We are looking at the omega subunit of a bacterial RNA polymerase, from Aerococcus, possibly only one domain of it. The binder is an antibody Fv; H: marks its heavy chain and L: its light chain, and residues are numbered straight along each chain.

Target sequence: MIIYPSIDRLLEKVNSKYSLCSVSAKRAHDLQVNRNPMLNEYRSPKYVGQALEEITSNDLVIDPESLR

Starting binder: VH: QVQLVQSGGEVKKPGASVKVSCKASGYTSSIGNVSWVRQAPGQGLEWMGWIRSADDETNYEQKFQGRVTMTTDTSTGTAYMELRSLTSDDTAVYYCARVQLIFHDGPLAYYMGVWGQGTTVTVSS VL: DIQLTQSPDSLAVSLGERATINCKSSQSLLDEEEGRYNLAWYQQKPGQPPKLLIYWASILHSGVPDRFSGSGSGTDFTLTISSLQAEDVAVYYCQQNLQNPVTFGGGTKVDIK

Predicted complex (target, then binder):
Amino acid sequence: MIIYPSIDRLLEKVNSKYSLCSVSAKRAHDLQVNRNPMLNEYRSPKYVGQALEEITSNDLVIDPESLR
Amino acid sequence: QVQLVQSGGEVKKPGASVKVSCKASGYTSSIGNVSWVRQAPGQGLEWMGWIRSADDETNYEQKFQGRVTMTTDTSTGTAYMELRSLTSDDTAVYYCARVQLIFHDGPLAYYMGVWGQGTTVTVSS
Amino acid sequence: DIQLTQSPDSLAVSLGERATINCKSSQSLLDEEEGRYNLAWYQQKPGQPPKLLIYWASILHSGVPDRFSGSGSGTDFTLTISSLQAEDVAVYYCQQNLQNPVTFGGGTKVDIK
């Protein structure tokens, strides 16, 4: 279980807040379409928040090369 | 920093069972999706199956169907793989690997990003 | 099931020279949804678990030296080490995750000549 992560903690894992927007949108769509959660429980009722929880849990990883 | 720590090596007799544990530690205690891969001495990698801790869905390679059981304990961040009816052909190093979803400029890919240190299981009479 | 056949089984390359490893799949590895080939390359040094080098056939995982590169399409894929270093002595495996069961190639051992 992950409490909704602060922007500061998320930025420790990524180099750019623009990448947070892109990855969370892509994963939110993936969650909606493919029904493939990586956590058994989410704090956020929204797919975008759930994607952010997966980043915090290190189940969803942003490759730094893609941030360029 | 996510690490996977596996249980220690075991020596078993033919017909016995072995249960290998794989515990997540470090930055996150979530075990996530876990694949089990084994490697016989001097041989290549052999995928045994995976378990998704979110819903306990499993997918076993046909060779192991009926002999393998994979489980997770989300409260401890631990995955387990039990292999029954052991033979000498089951002598191998058994790895757990956390399957992560990687984002790269649009596409998402699953890959085995974090591996345990391996557990040597020796089956001899 | 998708079978992966690696060649050669082993190869010896002089320091600083190019090493080329091939992987052939029994069927196309194209992921229709993503428009990319679902093939990864892993490096396994003696006594260690495998380590991801390349995913989506050609994308270099972060932290992997740029002397490693991947290419190919359809059923034919190549891992290239442009200038072999001593620390590159290992066994290399290709892996598909397009469909279950997940399968690995048989491995290619790379040694210094």

Every structure and every change in binding here comes from a model's confidence in the interface it predicts for each variant, not from an experiment.

### Candidate 1

Scoring of alanine in place of H:Ser30, arginine in place of H:Asn33, phenylalanine in place of H:Leu101 and methionine in place of L:Tyr55 against the target places the set far below the reference, as a prediction. In the reference, H:Leu101 sits in the third heavy-chain loop, CDR-H3, against the target's Arg27, Met38 and Leu60, and its backbone pairs with Asp59 and Val61. L:Tyr55, a framework residue, hydrogen bonds to the target's Asp63. H:Ser30 and H:Asn33, in CDR-H1, make only glancing contact. With all four mutations the model cannot place the complex with confidence, so there are no new contacts to read. Phenylalanine is bulkier than leucine, and crowding at 101 may contribute, but four mutations arrive together. The reference stays as it is.

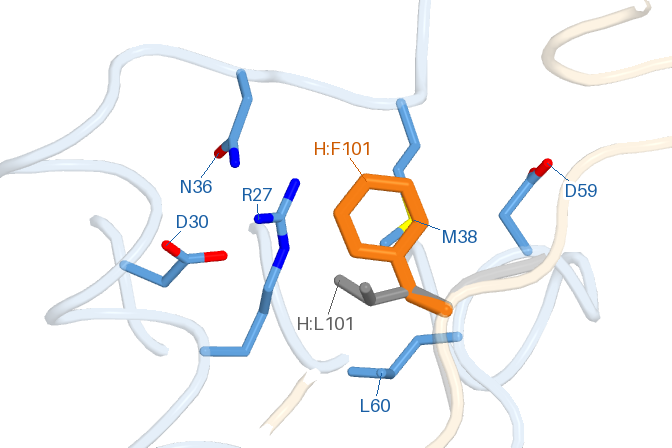
Phenylalanine (orange) in place of H:Leu101 (gray), with the target's Arg27, Met38, Asp59 and Leu60 among the residues in blue. Dashes in these pictures mark polar contacts in a single prediction; the text follows the consensus of the predictions, so the two can differ.

### Candidate 2

Adding aspartate in place of H:Gly106, threonine in place of H:Ala109 and glutamate in place of H:Tyr111 to the binder should make binding no different, according to the prediction. All three sit in CDR-H3. H:Gly106 only grazes the target's Lys26; H:Asp106 forms a salt bridge with it. But L:Glu34, which holds that same lysine in the reference, lets go, and L:Ser62 loses its contact with the target's Pro64. H:Thr109 touches nothing, like the alanine before it, and H:Glu111 gives up a slight contact with Val61. My reading is that one acid simply replaces another at Lys26. None of these mutations is carried forward.

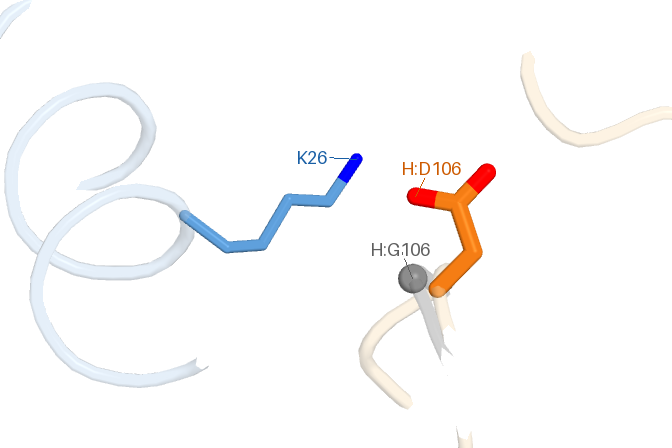
Aspartate in place of H:Gly106, shown with the target's Lys26.

### Candidate 3

Swapped into the reference, the isoleucine in place of H:Val99 change is predicted not to alter binding to the target appreciably. This CDR-H3 residue brushes the target's Met38, and isoleucine does the same while also grazing Asp59. Around it, H:Thr74 and H:His104 pick up contacts with Asn40 and Glu65, while H:Val2, H:Thr28 and H:Ala54 lose some of theirs. Valine and isoleucine are both nonpolar and close in size, which probably explains the small effect. Valine stays.

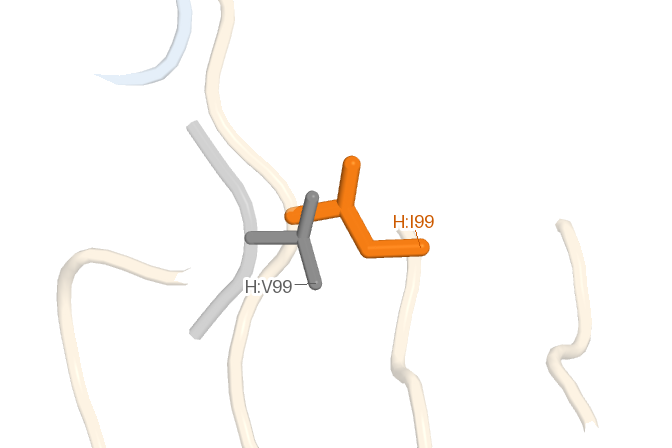
Isoleucine in place of H:Val99, with no target residue close enough to be drawn.

### Candidate 4

Consequence of asparagine in place of H:Arg98, valine in place of H:Phe103, asparagine in place of H:Pro107 and leucine in place of H:Tyr110: greatly weakened binding, by prediction. All four are in CDR-H3. In the reference, H:Arg98 forms a salt bridge with the target's Asp59 and hydrogen bonds to the backbone of Ser57. H:Phe103 lies over Ser22, Val23, Lys26 and Ile62, with its backbone paired to Val61 and Asp63. H:Tyr110 hydrogen bonds to Asn36, while H:Pro107 does little more than graze Lys26. The model finds no trustworthy placement for the new version. Valine is smaller than phenylalanine and has no ring, so it may cover that patch poorly, though the blame cannot be divided. The reference is unchanged.

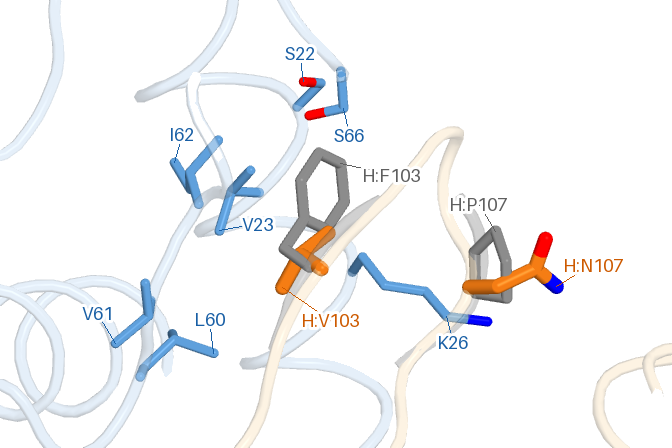
Valine in place of H:Phe103 and asparagine in place of H:Pro107, near the target's Ser22, Val23, Lys26 and Ile62.

### Candidate 5

Scoring of leucine in place of L:Asn100 against the target places it about level with the reference, again a prediction. The residue is in CDR-L3, and neither asparagine nor leucine holds any steady contact with the target. With nothing there to touch, a switch from polar to nonpolar probably has little to act on. Asparagine stays.

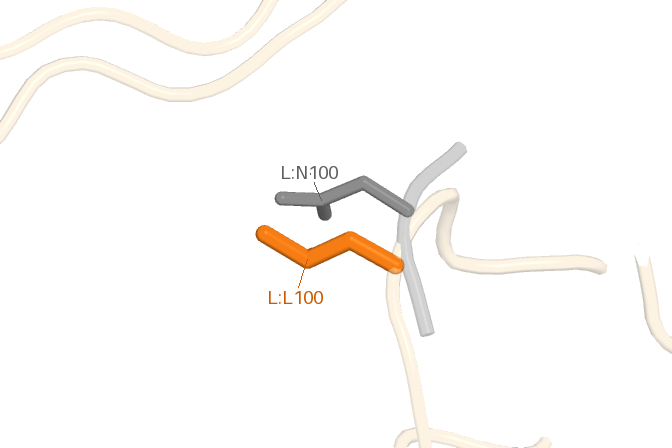
Leucine in place of L:Asn100, with no target residue near enough to be drawn.

### Candidate 6

Adding glutamate in place of H:Gln100, tryptophan in place of H:Leu101, threonine in place of H:His104 and isoleucine in place of L:Leu60 to the binder should make binding much weaker, the model predicts. H:Gln100 normally hydrogen bonds to the backbone of the target's Asn58 and rests on Val61. H:Leu101 is the residue between Arg27, Met38 and Leu60; H:His104 meets Ser66; L:Leu60, in CDR-L2, just reaches Asp63. Once more the complex has no reliable placement. Glutamate brings a negative charge close to the target's acidic Asp59, which may hurt, but tryptophan's bulk arrives at the same time and nothing separates them. The reference holds.

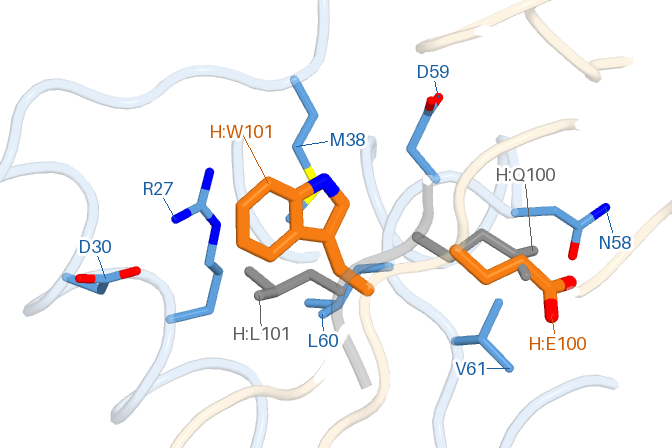
Tryptophan in place of H:Leu101 and glutamate in place of H:Gln100, around the target's Arg27, Asn58, Asp59, Leu60 and Val61.

### Candidate 7

Swapped into the reference, the combined change of serine in place of H:Ala54, tyrosine in place of H:Phe103 and methionine in place of H:His104 is predicted to impair binding to the target. Here the contacts are readable. H:Tyr103 keeps everything the phenylalanine had. H:Met104 still meets Ser66 and adds Asp63 and Glu65. The loss shows at position 54, in CDR-H2: alanine lies against the target's Met38 and Leu39, while serine moves to Asn40, with a hydrogen bond from its backbone. A polar side chain may suit that nonpolar spot less well, though the three mutations are not tested apart. All three are dropped.

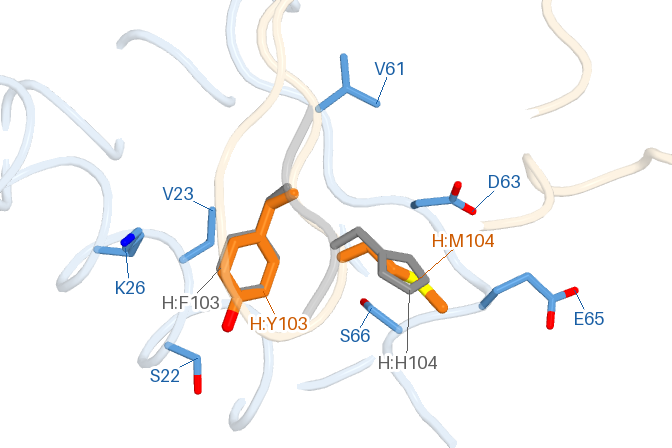
Tyrosine in place of H:Phe103 and methionine in place of H:His104, near the target's Val23, Lys26, Asp63, Glu65 and Ser66.

### Candidate 8

Consequence of alanine in place of H:Pro107: strengthened binding, in the model's prediction. This is a single mutation, so the gain belongs to it. Yet the contacts do not explain it: in CDR-H3, proline and alanine alike only skim the target's Lys26. Proline restricts the backbone more than alanine does, so a freer loop is one possible reason. H:Ala107 joins the reference.

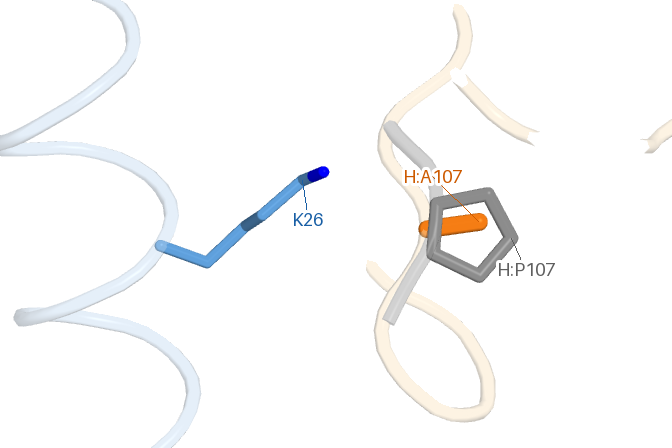
Alanine in place of H:Pro107, beside the target's Lys26.

### Candidate 9

Scoring of threonine in place of H:Asn33, phenylalanine in place of H:Ala54, isoleucine in place of H:Leu101 and isoleucine in place of L:Tyr55 against the target places the set below the reference, as predicted. H:Phe54 gains reach, touching Asn40 and Tyr42 as well as Pro37 and Leu39. H:Ile101 reproduces leucine's contacts, and H:Thr33 grazes Pro37 and Met38 just as asparagine does. L:Ile55, however, loses all steady contact with Asp63; its side chain cannot form the hydrogen bond that tyrosine does, which may be part of the cost. H:Arg98 also loses its hydrogen bond to the backbone of Ser57, and H:Gln100 its contact with Val61. The reference stays, H:Ala107 included.

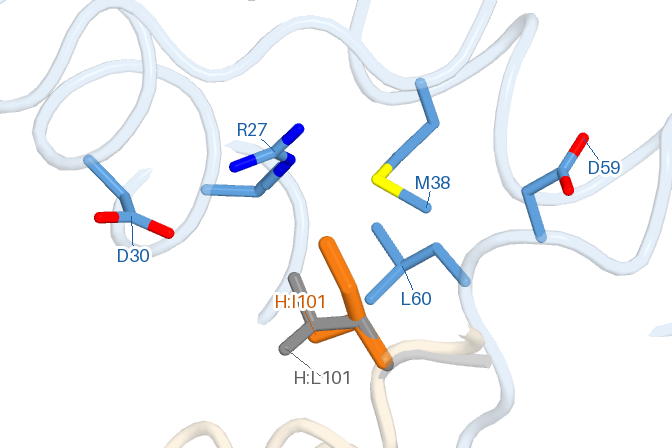
Isoleucine in place of H:Leu101, with the target's Arg27, Met38, Asp59 and Leu60.

### Candidate 10

Adding glycine in place of H:Thr28, glutamate in place of H:Ser53 and glycine in place of H:Ala107 to the binder should make binding no different, on the model's prediction. H:Thr28, in CDR-H1, rests on the target's Ser57, and glycine leaves just a light touch. H:Glu53, in CDR-H2, grazes Asn40 but no longer Met38. H:Gly107 skims Lys26 as alanine does. Meanwhile H:His104 gains a hydrogen bond to the backbone of Asp63. These sites are at the margins of the contact, which may be why little changes. None of the three is kept.

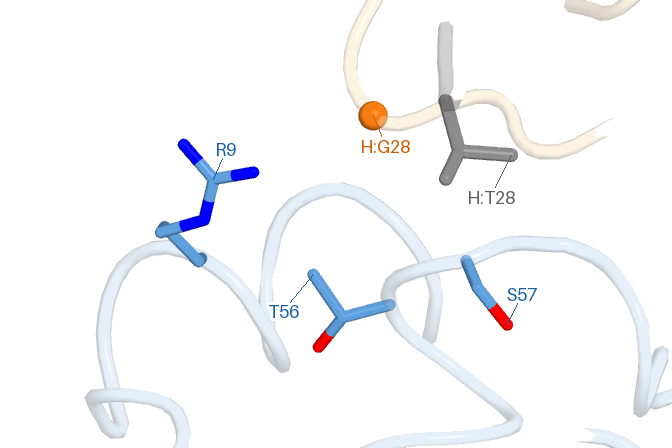
Glycine in place of H:Thr28, near the target's Thr56 and Ser57.

### Candidate 11

Swapped into the reference, the joint change of lysine in place of H:Arg98, proline in place of H:Phe103 and serine in place of H:Ala107 is predicted to impair binding to the target. H:Lys98 keeps the salt bridge with Asp59 but not the hydrogen bond to the backbone of Ser57. H:Pro103 holds Val23 and adds Leu60, but loses Ser22, Lys26 and the backbone pairing with Val61. H:Ser107 has no steady contact, and L:Glu34 lets go of Lys26. Proline is smaller than phenylalanine and not aromatic, so it likely covers less of the patch, though the mutations come as a group. The reference is unchanged.

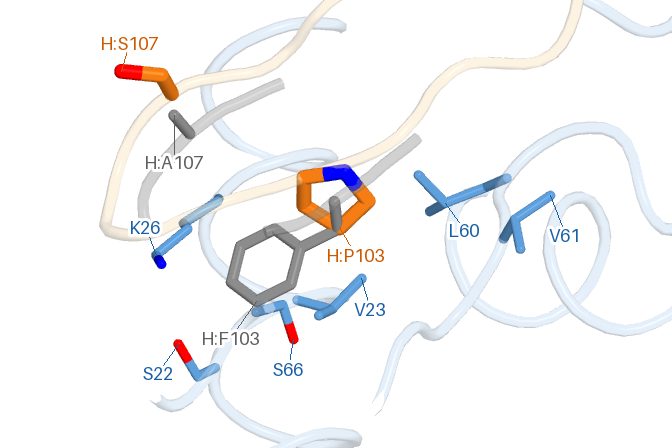
Proline in place of H:Phe103 and serine in place of H:Ala107, around the target's Ser22, Val23, Lys26 and Val61.

### Candidate 12

Consequence of aspartate in place of H:His104, methionine in place of H:Tyr110 and glutamate in place of L:Ser62: greatly weakened binding, as the model predicts it. H:Asp104 stays on the target's Ser66 and even hydrogen bonds to it. H:Met110 loses the tyrosine's hydrogen bond to Asn36. In CDR-L2, L:Ser62 hydrogen bonds to Asp63, whereas L:Glu62 rests on Pro64 instead. Two new acids near the target's Asp63 and Glu65 may meet repulsion, but the share of each mutation is unknown. All three are discarded.

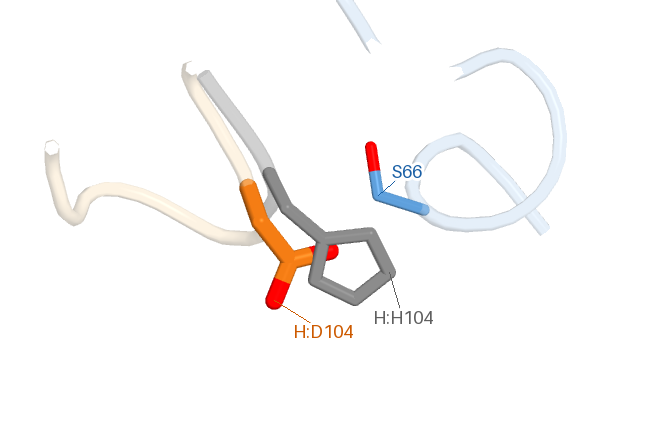
Aspartate in place of H:His104, beside the target's Ser66.

### Candidate 13

Scoring of methionine in place of H:Asn33, tyrosine in place of H:Phe103 and tyrosine in place of H:His104 against the target places the set above the reference, by prediction. H:Met33 now sits firmly against the target's Met38, where asparagine only grazed it. H:Tyr103 keeps Val23 and Lys26, adds Ile62 and Ser66, and pairs through its backbone with Asp63 as well as Val61. H:Tyr104 trades Ser66 for Asp63. The backbones of H:Asp105 and H:Gly106 gain hydrogen bonds to Ser66 and Lys26. Two nonpolar side chains meeting at 33 is a plausible help, but no single mutation can claim the gain. All three join the reference.

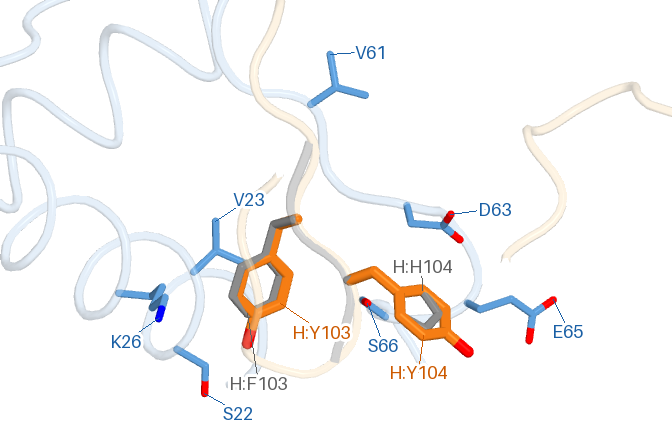
Tyrosines in place of H:Phe103 and H:His104, near the target's Val23, Lys26, Asp63, Glu65 and Ser66.

### Candidate 14

Adding histidine in place of H:Ser30, threonine in place of H:Ala109, asparagine in place of L:Asp31 and serine in place of L:Asn38 to the binder should make binding tighter, the model predicts. H:Ser30 only brushes the target's Leu39 and Asp59; H:His30 lies against both and hydrogen bonds to Asp59. The other three positions, one in CDR-H3 and two in CDR-L1, have no steady contact before or after. Histidine is larger than serine and still polar, so it is the likeliest source of the gain, though it is not tested alone. All four are carried forward.

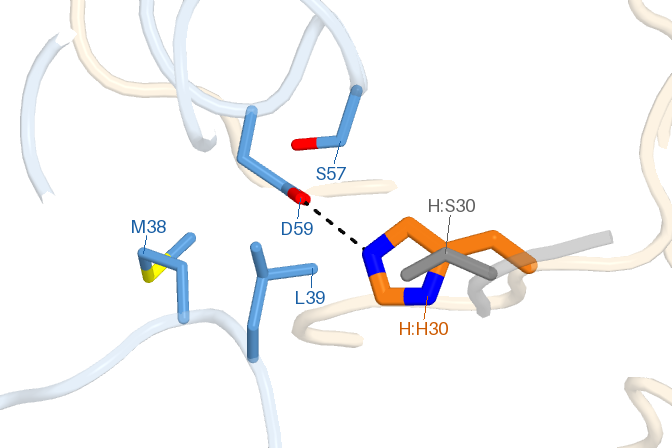
Histidine in place of H:Ser30, with the target's Met38, Leu39, Ser57 and Asp59.

### Candidate 15

Swapped into the reference, the asparagine in place of H:Arg98 change is predicted to leave binding to the target about as it was. That is striking, because the salt bridge with Asp59 and the hydrogen bond to the backbone of Ser57 both vanish, and H:Asn98 has no steady contact at all. H:His30 also loses its packing against Asp59, but the backbone of H:Gly32 gains a hydrogen bond to that residue, which may compensate. Arginine stays in the reference.

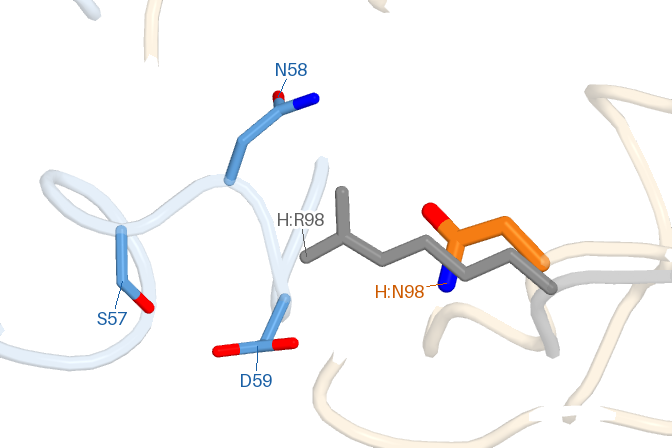
Asparagine in place of H:Arg98, near the target's Ser57, Asn58 and Asp59.

### Candidate 16

Consequence of histidine in place of H:Arg98, tyrosine in place of H:Leu101, asparagine in place of H:Tyr104 and histidine in place of L:Leu60: greatly weakened binding, again a prediction. H:His98 keeps a hydrogen bond to Asp59 but no salt bridge. H:Tyr101 loses Arg27, gains Met38 and hydrogen bonds to Asn36, while H:Tyr110 loses its own bond to that asparagine. H:Asn104 gives up Asp63 and Glu65 for Ser66, and L:His60 merely grazes Asp63, as leucine did. Tyrosine's size at 101 may disturb its surroundings, but the four mutations cannot be separated. The reference stands.

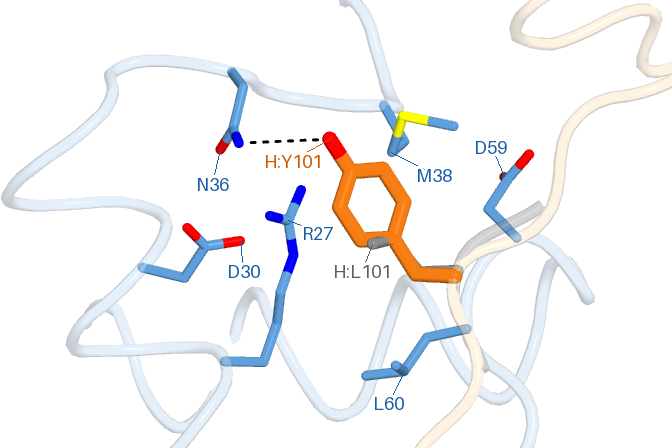
Tyrosine in place of H:Leu101, around the target's Arg27, Asn36, Met38, Asp59 and Leu60.

### The best design

The best design is the reference as it stands after candidate 14. It carries H:His30, H:Met33, H:Tyr103, H:Tyr104, H:Ala107, H:Thr109, L:Asn31 and L:Ser38, and its predicted gain over the starting binder is large.

Final binder: VH: QVQLVQSGGEVKKPGASVKVSCKASGYTSHIGMVSWVRQAPGQGLEWMGWIRSADDETNYEQKFQGRVTMTTDTSTGTAYMELRSLTSDDTAVYYCARVQLIYYDGALTYYMGVWGQGTTVTVSS VL: DIQLTQSPDSLAVSLGERATINCKSSQSLLNEEEGRYSLAWYQQKPGQPPKLLIYWASILHSGVPDRFSGSGSGTDFTLTISSLQAEDVAVYYCQQNLQNPVTFGGGTKVDIK

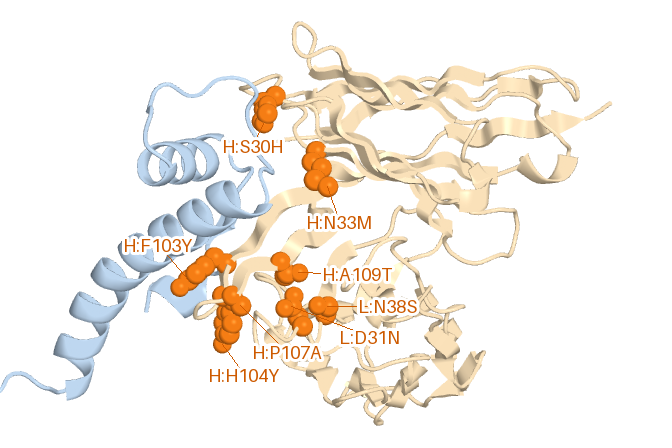
The whole final complex, target pale blue and binder pale orange, with the side chains that differ from the start as orange spheres.

### What this target wants

The predictions favor a binder that leads with CDR-H3. At H:101 they favor leucine: phenylalanine, tryptophan and tyrosine all appear in sets that fall far behind, and even isoleucine, which keeps the contacts, sits in a losing set. At H:103 an aromatic side chain looks best over Val23 and Lys26. Valine and proline appear only in losing sets, while tyrosine appears in one that loses and one that gains.

Around Met38 and Leu39, small, nonpolar alanine at H:54 and methionine at H:33 look favorable, with histidine at H:30 reaching Asp59. Tyrosine at H:104 belongs to a gaining set, and every other replacement tried there to a losing one. Tyrosines at H:110 and L:55 seem worth keeping for their hydrogen bonds to Asn36 and Asp63. All of this rests on mutations made in groups, so it remains provisional.

Charge needs care. Lys26 accepts an acidic partner, and L:Glu34 already provides one; a second at H:106 brings no predicted gain. New acids facing Asp59, Asp63 or Glu65 are best avoided. A salt bridge is not automatically essential either: H:Arg98 can become asparagine with little predicted change.

The clearest single lesson is at H:107, where alanine alone outdoes proline with hardly any change in contact. Loop residues that scarcely touch the target can still matter.